Biochemist: The target is a DUF4314 domain-containing protein from Eubacteriales, and the stretch we have may be a single domain of it: MAGWKTQAEVAAIRKRYPAGSRIELDYMNEQGMPPGLKGIVKSVDDAGQLHMIWENGRSLALVPGADRFHRLPEPQAEKEAGKEAETEEIER
The binder is a nanobody, and the starting sequence is: QVQLQESGGGLVQPGGSLRLSCAASGDLSNVIAMGWYRQAPGHQRELVAVKTSGGSTLYTESVKGRFTISRDNARKMVYLQMNSLKPEDTAVYYCNALVLVSSGSDTDTRDYWGQGTQVTVSS

Backbone model:
């Protein structure tokens, strides 16, 4: 393939990085994109690129195979449902 | 088909606090993240905070340690607690919902926005 991913490879990327996944960047050859940067997957396109919400406000996509990154674990669902604990800590 | 309505904006002195509220309605079954963005005059809309349905949070650097996003799923509410406010925080704040909208490509998403609420931090 002349640089294109197959449909099977794109399907695998979509399964591995569903929308809402939390990502930590390991390497991108781009100014302003340091290792350790956190982001959330917004979508995966038909070319297998991950469109991102980055904490630094950039919108650069991740290209699997060129950029290095890893998925971070999700917090427990019970903590998510326990919103009162977060609210109780705000301003007394 | 998601509707968002913000409240809680206003005028506050530097160092003060505000709590923004966002009431969500409509079909919320496919919402994957909710958050807050802001836009000051002459600037593009920028991320403030986002919280995923899985509980992950992300904050822009300038608000870390000062702002806290939270959700009350039972009341369909999203909040932004803003402490230690600075003049640089002056902006219109928008509630956002990111919604999964496709089963075929299954990774397509759509943004929904509220009308915005003005926060003014005046020295």
């Amino acid at each position: 393939m002349a640089g294109w991913k197959t449909q099977a490879e794109v399907a695998a990327i979509r399964k591995r990085y569903p929308a809402g996944s939390r990502i930590e960047l390991d390497y991108m050859n781009e100014q302003g994109m340091p290792p350790g940067l956190k982001g959330i997957v917004k979508s995966v396109d038909d070319a297998g690129q991950l469109h991102m919400i980055w904490e630094n406000g950039r919108s650069l996509a991740l290209v699997p195979g060129a950029d290095r990154f890893h998925r971070l674990p999700e917090p427990q669902a019970e903590k998510e449902a326990g919103k009162e604990a977060e609210t109780e800590e705000i301003e007394r | 088909q998601v509707q968002l309505q913000e409240s809680g904006g206003g005028l506050v002195q530097p160092g003060g606090s505000l709590r923004l509220s966002c009431a969500a309605s409509g079909d919320l079954s496919n919402v994957i993240a909710m958050g807050w963005y802001r836009q000051a005059p002459g600037h593009q809309r920028e991320l403030v905070a986002v919280k995923t349905s899985g509980g992950s949070t992300l904050y822009t650097e300038s608000v870390k340690g000062r702002f806290t996003i939270s959700r009350d799923n039972a009341r369909k509410m999203v909040y932004l607690q803003m402490n230690s406010l600075k003049p640089e925080d002056t902006a219109v704040y928008y509630c956002n919902a990111l919604v999964l909208v496709s089963s075929g490509s299954d990774t397509d998403t759509r943004d929904y926005w509220g009308q915005g609420t003005q926060v003014t931090v005046s020295s």
Each chain is numbered sequentially from its first residue. Where do the two meet?

Structural biologist: Mostly along target strands, around G20 to R22, K38 to D45 and I53 to W54, with R14, A19, E55, E74 and P75 nearby. In the starting model, the binder's CDR1 places I32 on the target's A19. CDR2 supplies T52 against G20 and I40, S56 near R22 and E74, and L58 over K38, G39, I40, I53 and E55. CDR3 brings L98 and D111 to K42, and T107 to R14 and V44. Framework K64 forms a salt bridge with E55. All of this is computed, the structures and the binding effects alike; nothing has been measured.

Biochemist: Start with V50 in CDR2. Is V50I something I'd regret ordering, binding-wise?

Structural biologist: Not really; predicted binding is about unchanged, so the parent sequence stays. V50 only grazes the target's I40, and I50 grazes I40 and I53. Probably one more carbon on an already greasy side chain adds little here, although the modelled pose does shift.

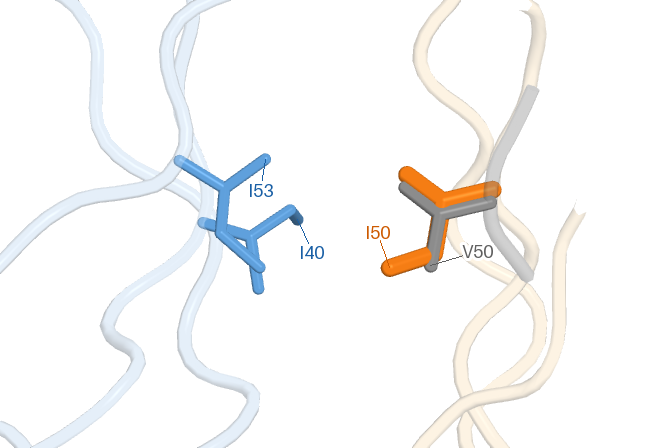
Close-up of V50I, with the old side chain gray, the new one orange and the target's I40 and I53 blue. In every panel, a dashed line is a polar contact in that particular model; a bond that most other predictions lack is treated as absent in the text.

Biochemist: Next, T52Y/G54H/T107Y, two edits in CDR2 and one in CDR3. Pick the right word for this mutant's binding: stronger or weaker?

Structural biologist: Weaker, and by a large predicted margin. In the parent sequence, T52 rests on the target's G20 and I40, G54 lightly touches E74 and P75, and T107 hydrogen-bonds to R14 and to the backbone of V44. The mutant gives no reliable model, so its new contacts are unknown. Three bulky rings replacing small residues may simply crowd the site, but the edits can't be separated. The parent sequence is kept.

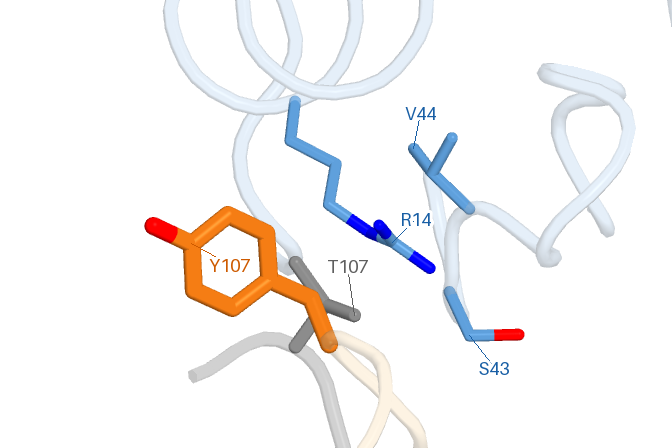
Close-up of T107Y beside the target's R14, S43 and V44.

Biochemist: S56, also in CDR2, contacts the target's R22 and hydrogen-bonds to E74. Is S56G tolerated without loss of affinity?

Structural biologist: Yes, tolerated, with predicted affinity about unchanged. G56 has no side chain to hold that hydrogen bond and only brushes R22, E74 and P75. Elsewhere, V50 settles onto I40 while T52 loses G20. The serine's contacts probably contribute little overall, or the shifted pose makes up for them. The parent sequence doesn't change.

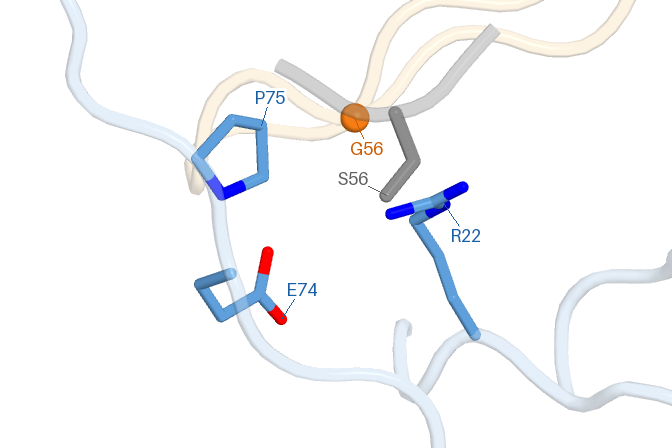
Close-up of S56G near the target's R22, E74 and P75.

Biochemist: For my report I need a short answer, if you would be so kind: what is the expected effect of I32L, in CDR1, on binding?

Structural biologist: Expected to diminish it, strongly. I32 sits firmly on the target's A19, whereas L32 makes only light contact there and the pose shifts. The two side chains are equally greasy and equal in size, so shape is the likelier cause. As a single edit, it can be judged on its own, and it isn't carried forward.

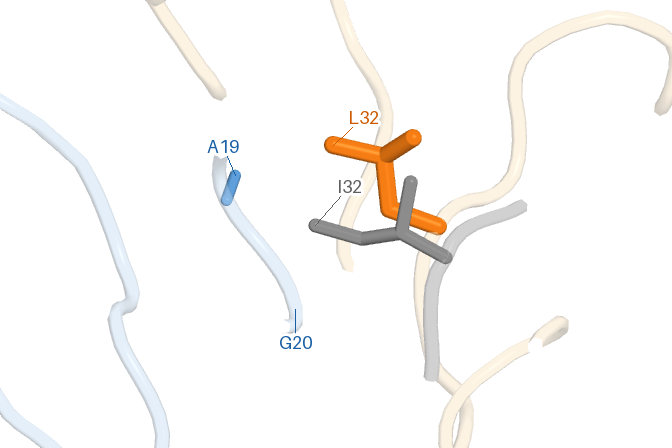
Close-up of I32L beside the target's A19 and G20.

Biochemist: Classify the effect of G54F/G55K/L98T on interface affinity: enhancing, neutral, or detrimental?

Structural biologist: Detrimental, with a large predicted loss. Both CDR2 glycines lightly touch the target's E74 and P75, and G55 also reaches E80. In CDR3, L98 lies against K42. There is no trustworthy model of the mutant. Lysine's charge ought to suit those glutamates, so the trouble may lie with the other edits or with bulk, but nothing here isolates it. The parent sequence holds.

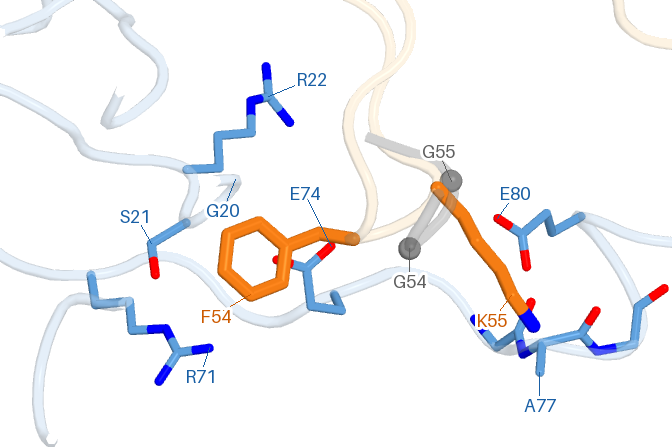
Close-up of G54F and G55K laid onto the earlier design's pose, with target residues including G20, R22, E74 and E80.

Biochemist: Is L58Y/L98V/D111Y something I'd regret ordering, binding-wise?

Structural biologist: Probably; predicted binding gets far worse. L58 covers the target's K38, G39, I40, I53 and E55, L98 packs against K42, and D111 forms a salt bridge with K42. Tyrosine at 111 can't keep that charge pairing, which may hurt, but the mutant's pose is unreliable and the edits came together. The parent sequence remains.

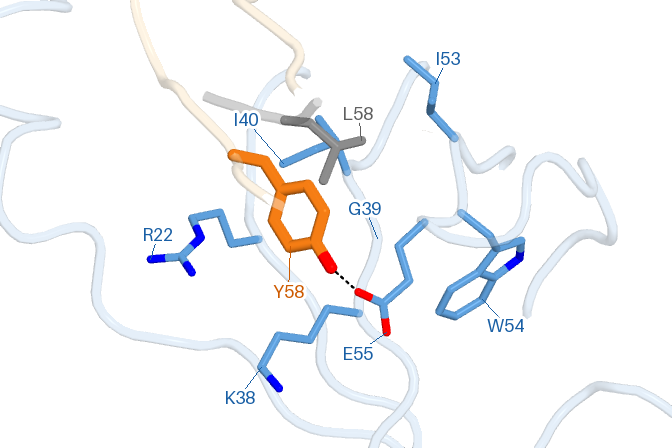
Close-up of L58Y among the target's K38, G39, I40, I53 and E55.

Biochemist: Three CDR2 edits now: S53M/G54A/S56K. Pick the right word for this mutant's binding: stronger or weaker?

Structural biologist: Weaker, by a wide predicted margin. S53 has no steady contact, G54 grazes E74 and P75, and S56 meets R22 and E74. K56 would put a positive charge near the target's R22, a plausible source of repulsion, though E74 is close too. The model is too uncertain to settle it, and the parent sequence stays in place.

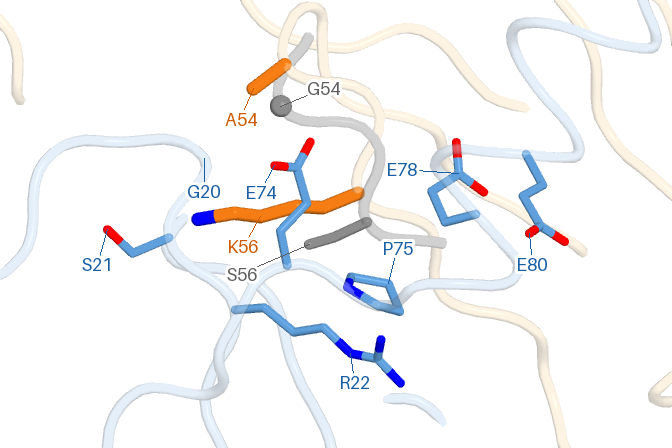
Close-up of S56K and G54A near the target's R22, E74 and P75.

Biochemist: Is G54L/L98I/D106S tolerated without loss of affinity?

Structural biologist: Yes, and predicted affinity even improves. L54 now packs on the target's G20 and E74, where glycine had only a light touch. I98 keeps L98's contact with K42, and position 106 touches nothing steadily before or after. In the shifted pose, I32 gains K42 and T52 hydrogen-bonds to G20's backbone, while T107 loses its packing on R14 and T109 its hydrogen bond to K42's backbone. The added greasy surface at 54 is a likely contributor, but the credit belongs to the trio. This mutant becomes the parent sequence.

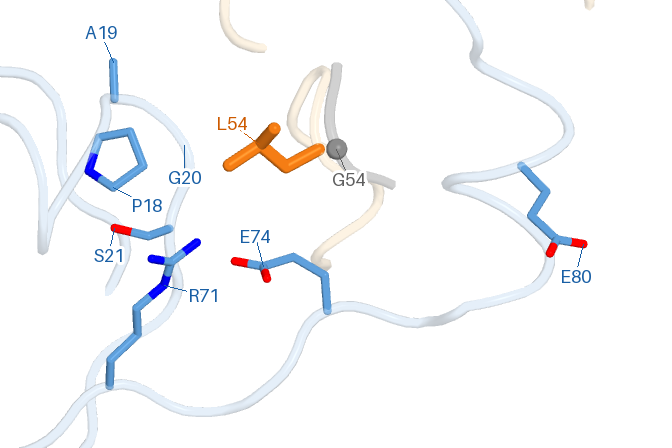
Close-up of G54L beside the target's G20, S21 and E74.

Biochemist: For the report again, briefly: what is the expected effect of T109V, in CDR3, on binding?

Structural biologist: Expected to diminish it. V109 still packs on the target's K42 and adds S43, while I32 loses K42. Valine lacks threonine's hydroxyl, but the parent sequence shows no hydrogen bond from it, so the contacts don't really explain the loss. The edit is dropped.

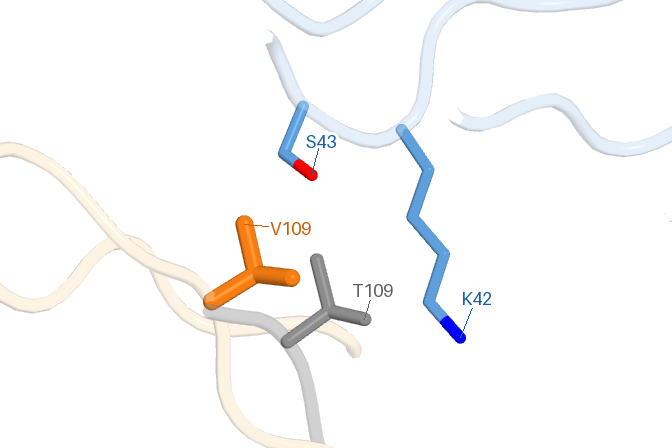
Close-up of T109V beside the target's K42 and S43.

Biochemist: Classify the effect of G26L/T107I on interface affinity: enhancing, neutral, or detrimental?

Structural biologist: Detrimental, by prediction. G26, in CDR1, has no steady contact in either model. T107's backbone hydrogen-bonds to the target's S43, and its side chain packs on D45; I107 has only light contact with R14 and V44. A purely greasy side chain probably suits this charged, polar patch poorly, though G26L could share the blame. The parent sequence stands.

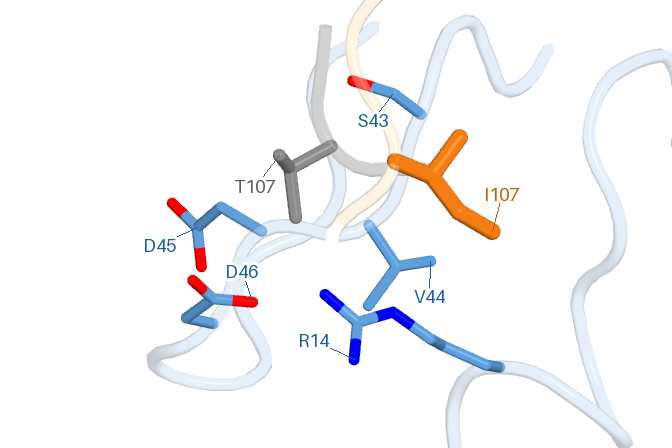
Close-up of T107I near the target's R14, S43, V44 and D45.

Biochemist: Back to CDR1. Is I32V something I'd regret ordering, binding-wise?

Structural biologist: No, it is predicted to improve binding. V32 keeps the packing on the target's A19 but gives up K42, while I98 gains I53. Perhaps the smaller greasy side chain fits better against a residue as small as alanine. It is a lone edit, so the gain is its own, and it joins the parent sequence.

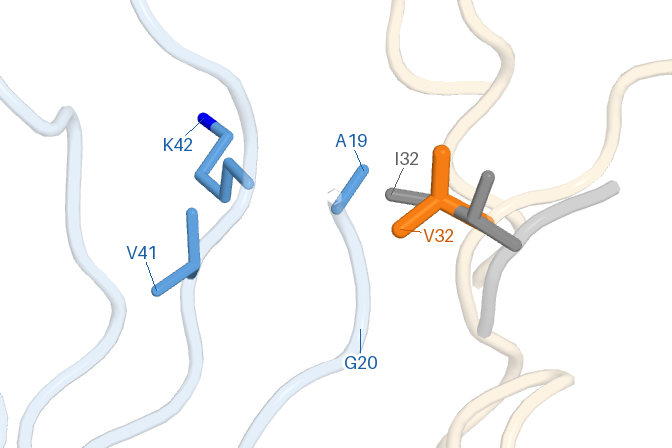
Close-up of I32V beside the target's A19 and K42.

Biochemist: L54F/S56A/L58N, all in CDR2. Pick the right word for this mutant's binding: stronger or weaker?

Structural biologist: Weaker, with a large predicted drop. L54 packs on the target's G20, S21 and E74, S56 on R22, and L58 on a broad patch from K38 to I40 plus I53, W54 and E55. Polar N58 is a poor match for the greasy part of that patch, a reasonable suspect, but there is no dependable pose to confirm it. The parent sequence is retained.

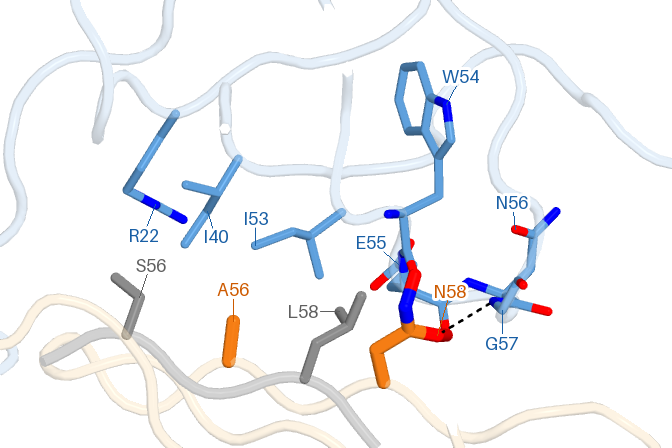
Close-up of L58N and S56A near the target's R22, I40, I53 and W54.

Biochemist: Is V32S/G55F/L58Y tolerated without loss of affinity?

Structural biologist: No, much of the affinity is predicted to be lost. V32 packs on the target's A19, G55 grazes P75, and L58 covers that same broad patch. Serine at 32 gives up greasy surface, and the two rings add bulk; any of these could matter. The modelled pose can't be trusted to tell them apart, so the parent sequence carries on.

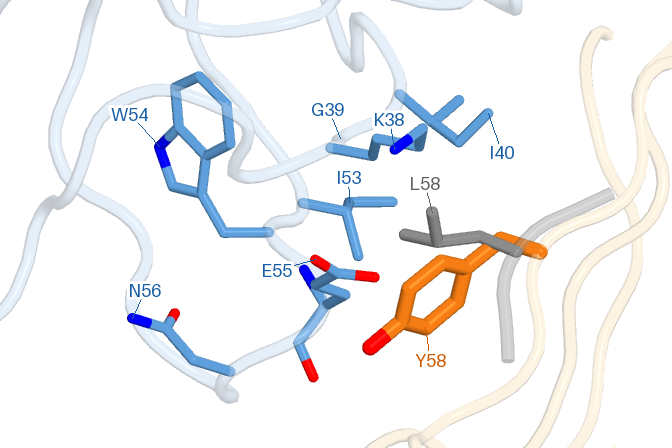
Close-up of L58Y among the target's K38, I40, I53, W54 and E55.

Biochemist: In brief, what is the expected effect of L54N/L100N/T107H on binding?

Structural biologist: Expected to diminish it severely. N54 gains a hydrogen bond to the target's E74 but loses G20 and S21. In CDR3, N100 loses A19, while H107 now packs on R14. T52's hydrogen bond to G20, I98's contact with I53 and T109's with K42 also vanish. Trading two leucines for polar side chains probably costs more than the new hydrogen bond returns, though the three edits share the result. The parent sequence is unchanged.

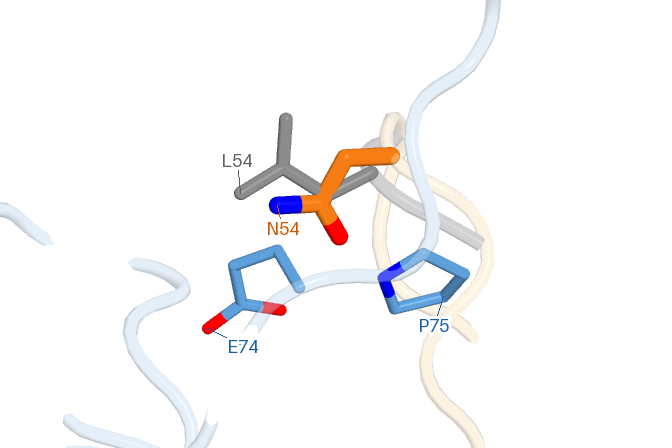
Close-up of L54N near the target's E74 and P75, with the old binder laid onto the new pose.

Biochemist: Classify the effect of T52S/S56G on interface affinity: enhancing, neutral, or detrimental?

Structural biologist: Enhancing, by prediction. S52 keeps everything T52 had: the hydrogen bond to the backbone of the target's G20 and the packing on G20 and I40. G56 touches R22, I40 and P75 only lightly. V32 gains K42 and V50 gains I53, while L58 loses W54. Smaller side chains may let the loop settle closer. S56G alone was neutral in the starting design, but that was a different background, so the pair shares the credit. Both edits enter the parent sequence.

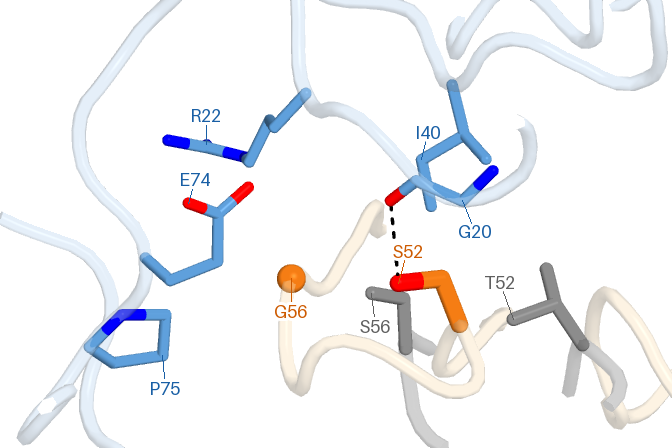
Close-up of T52S and S56G near the target's G20, R22, I40 and E74.

Biochemist: Is L58T/L100I something I'd regret ordering, binding-wise?

Structural biologist: Probably; predicted binding gets far worse. L58 spans the target's K38, G39, I40, I53 and E55, while T58 keeps only E55. I100 retains a light touch on A19 but loses K42 and S43. V32's contact with K42 and T107's backbone hydrogen bond to S43 go too. Losing greasy surface at 58 is the likeliest reason, with L100I not excluded. The parent sequence stays.

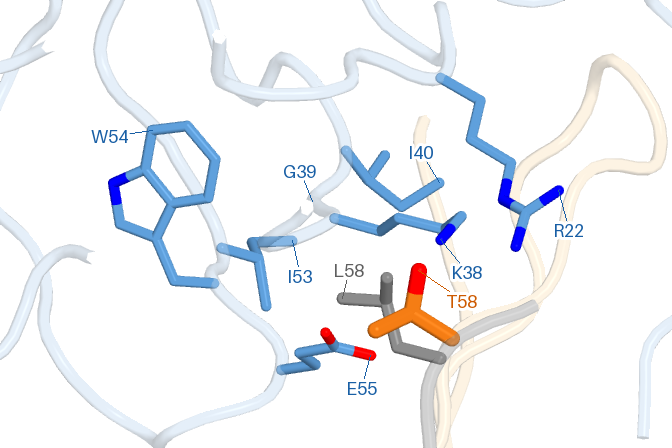
Close-up of L58T among the target's K38, G39, I40, I53 and E55.

Biochemist: So which sequence comes out best overall?

Structural biologist: The T52S/S56G mutant, which also carries I32V, G54L, L98I and D106S. It is predicted to bind far more strongly than the starting design, and its sequence is: QVQLQESGGGLVQPGGSLRLSCAASGDLSNVVAMGWYRQAPGHQRELVAVKSSLGGTLYTESVKGRFTISRDNARKMVYLQMNSLKPEDTAVYYCNAIVLVSSGSSTDTRDYWGQGTQVTVSS

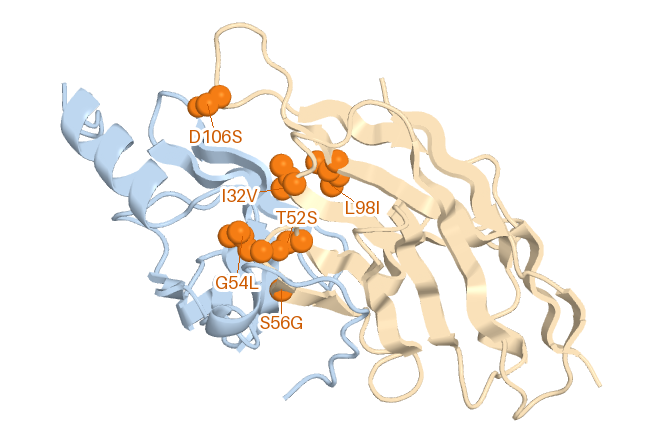
The whole final complex, target pale blue and binder pale orange, with the side chains that differ from the start as orange spheres.

Biochemist: What does this target want from a binder?

Structural biologist: The predictions favor a greasy, closely fitted center with polar contacts around it.

Keep leucine at 58, over I40 and I53; tyrosine, asparagine and threonine there all appear in mutants that fare far worse, though never alone. At 32, use valine against A19: it beats isoleucine as a single edit, and leucine alone does badly. Leucine at 54 and isoleucine at 98 belong to an improved trio, while the other replacements tried at either position sit in losing groups.

Position 52 wants a small hydroxyl side chain that reaches G20's backbone. Position 56 accepts glycine. Keep threonine at 107 and 109; valine at 109 hurts by itself, while the evidence at 107 comes only from combinations. K64, never varied, pairs its positive charge with the target's E55 and is sensibly left alone.

Be wary of aromatic rings at 52, 54, 55, 58 and 107, and of polar replacements at 54 and 58. Those warnings rest on grouped edits, so they are cautions, not rules.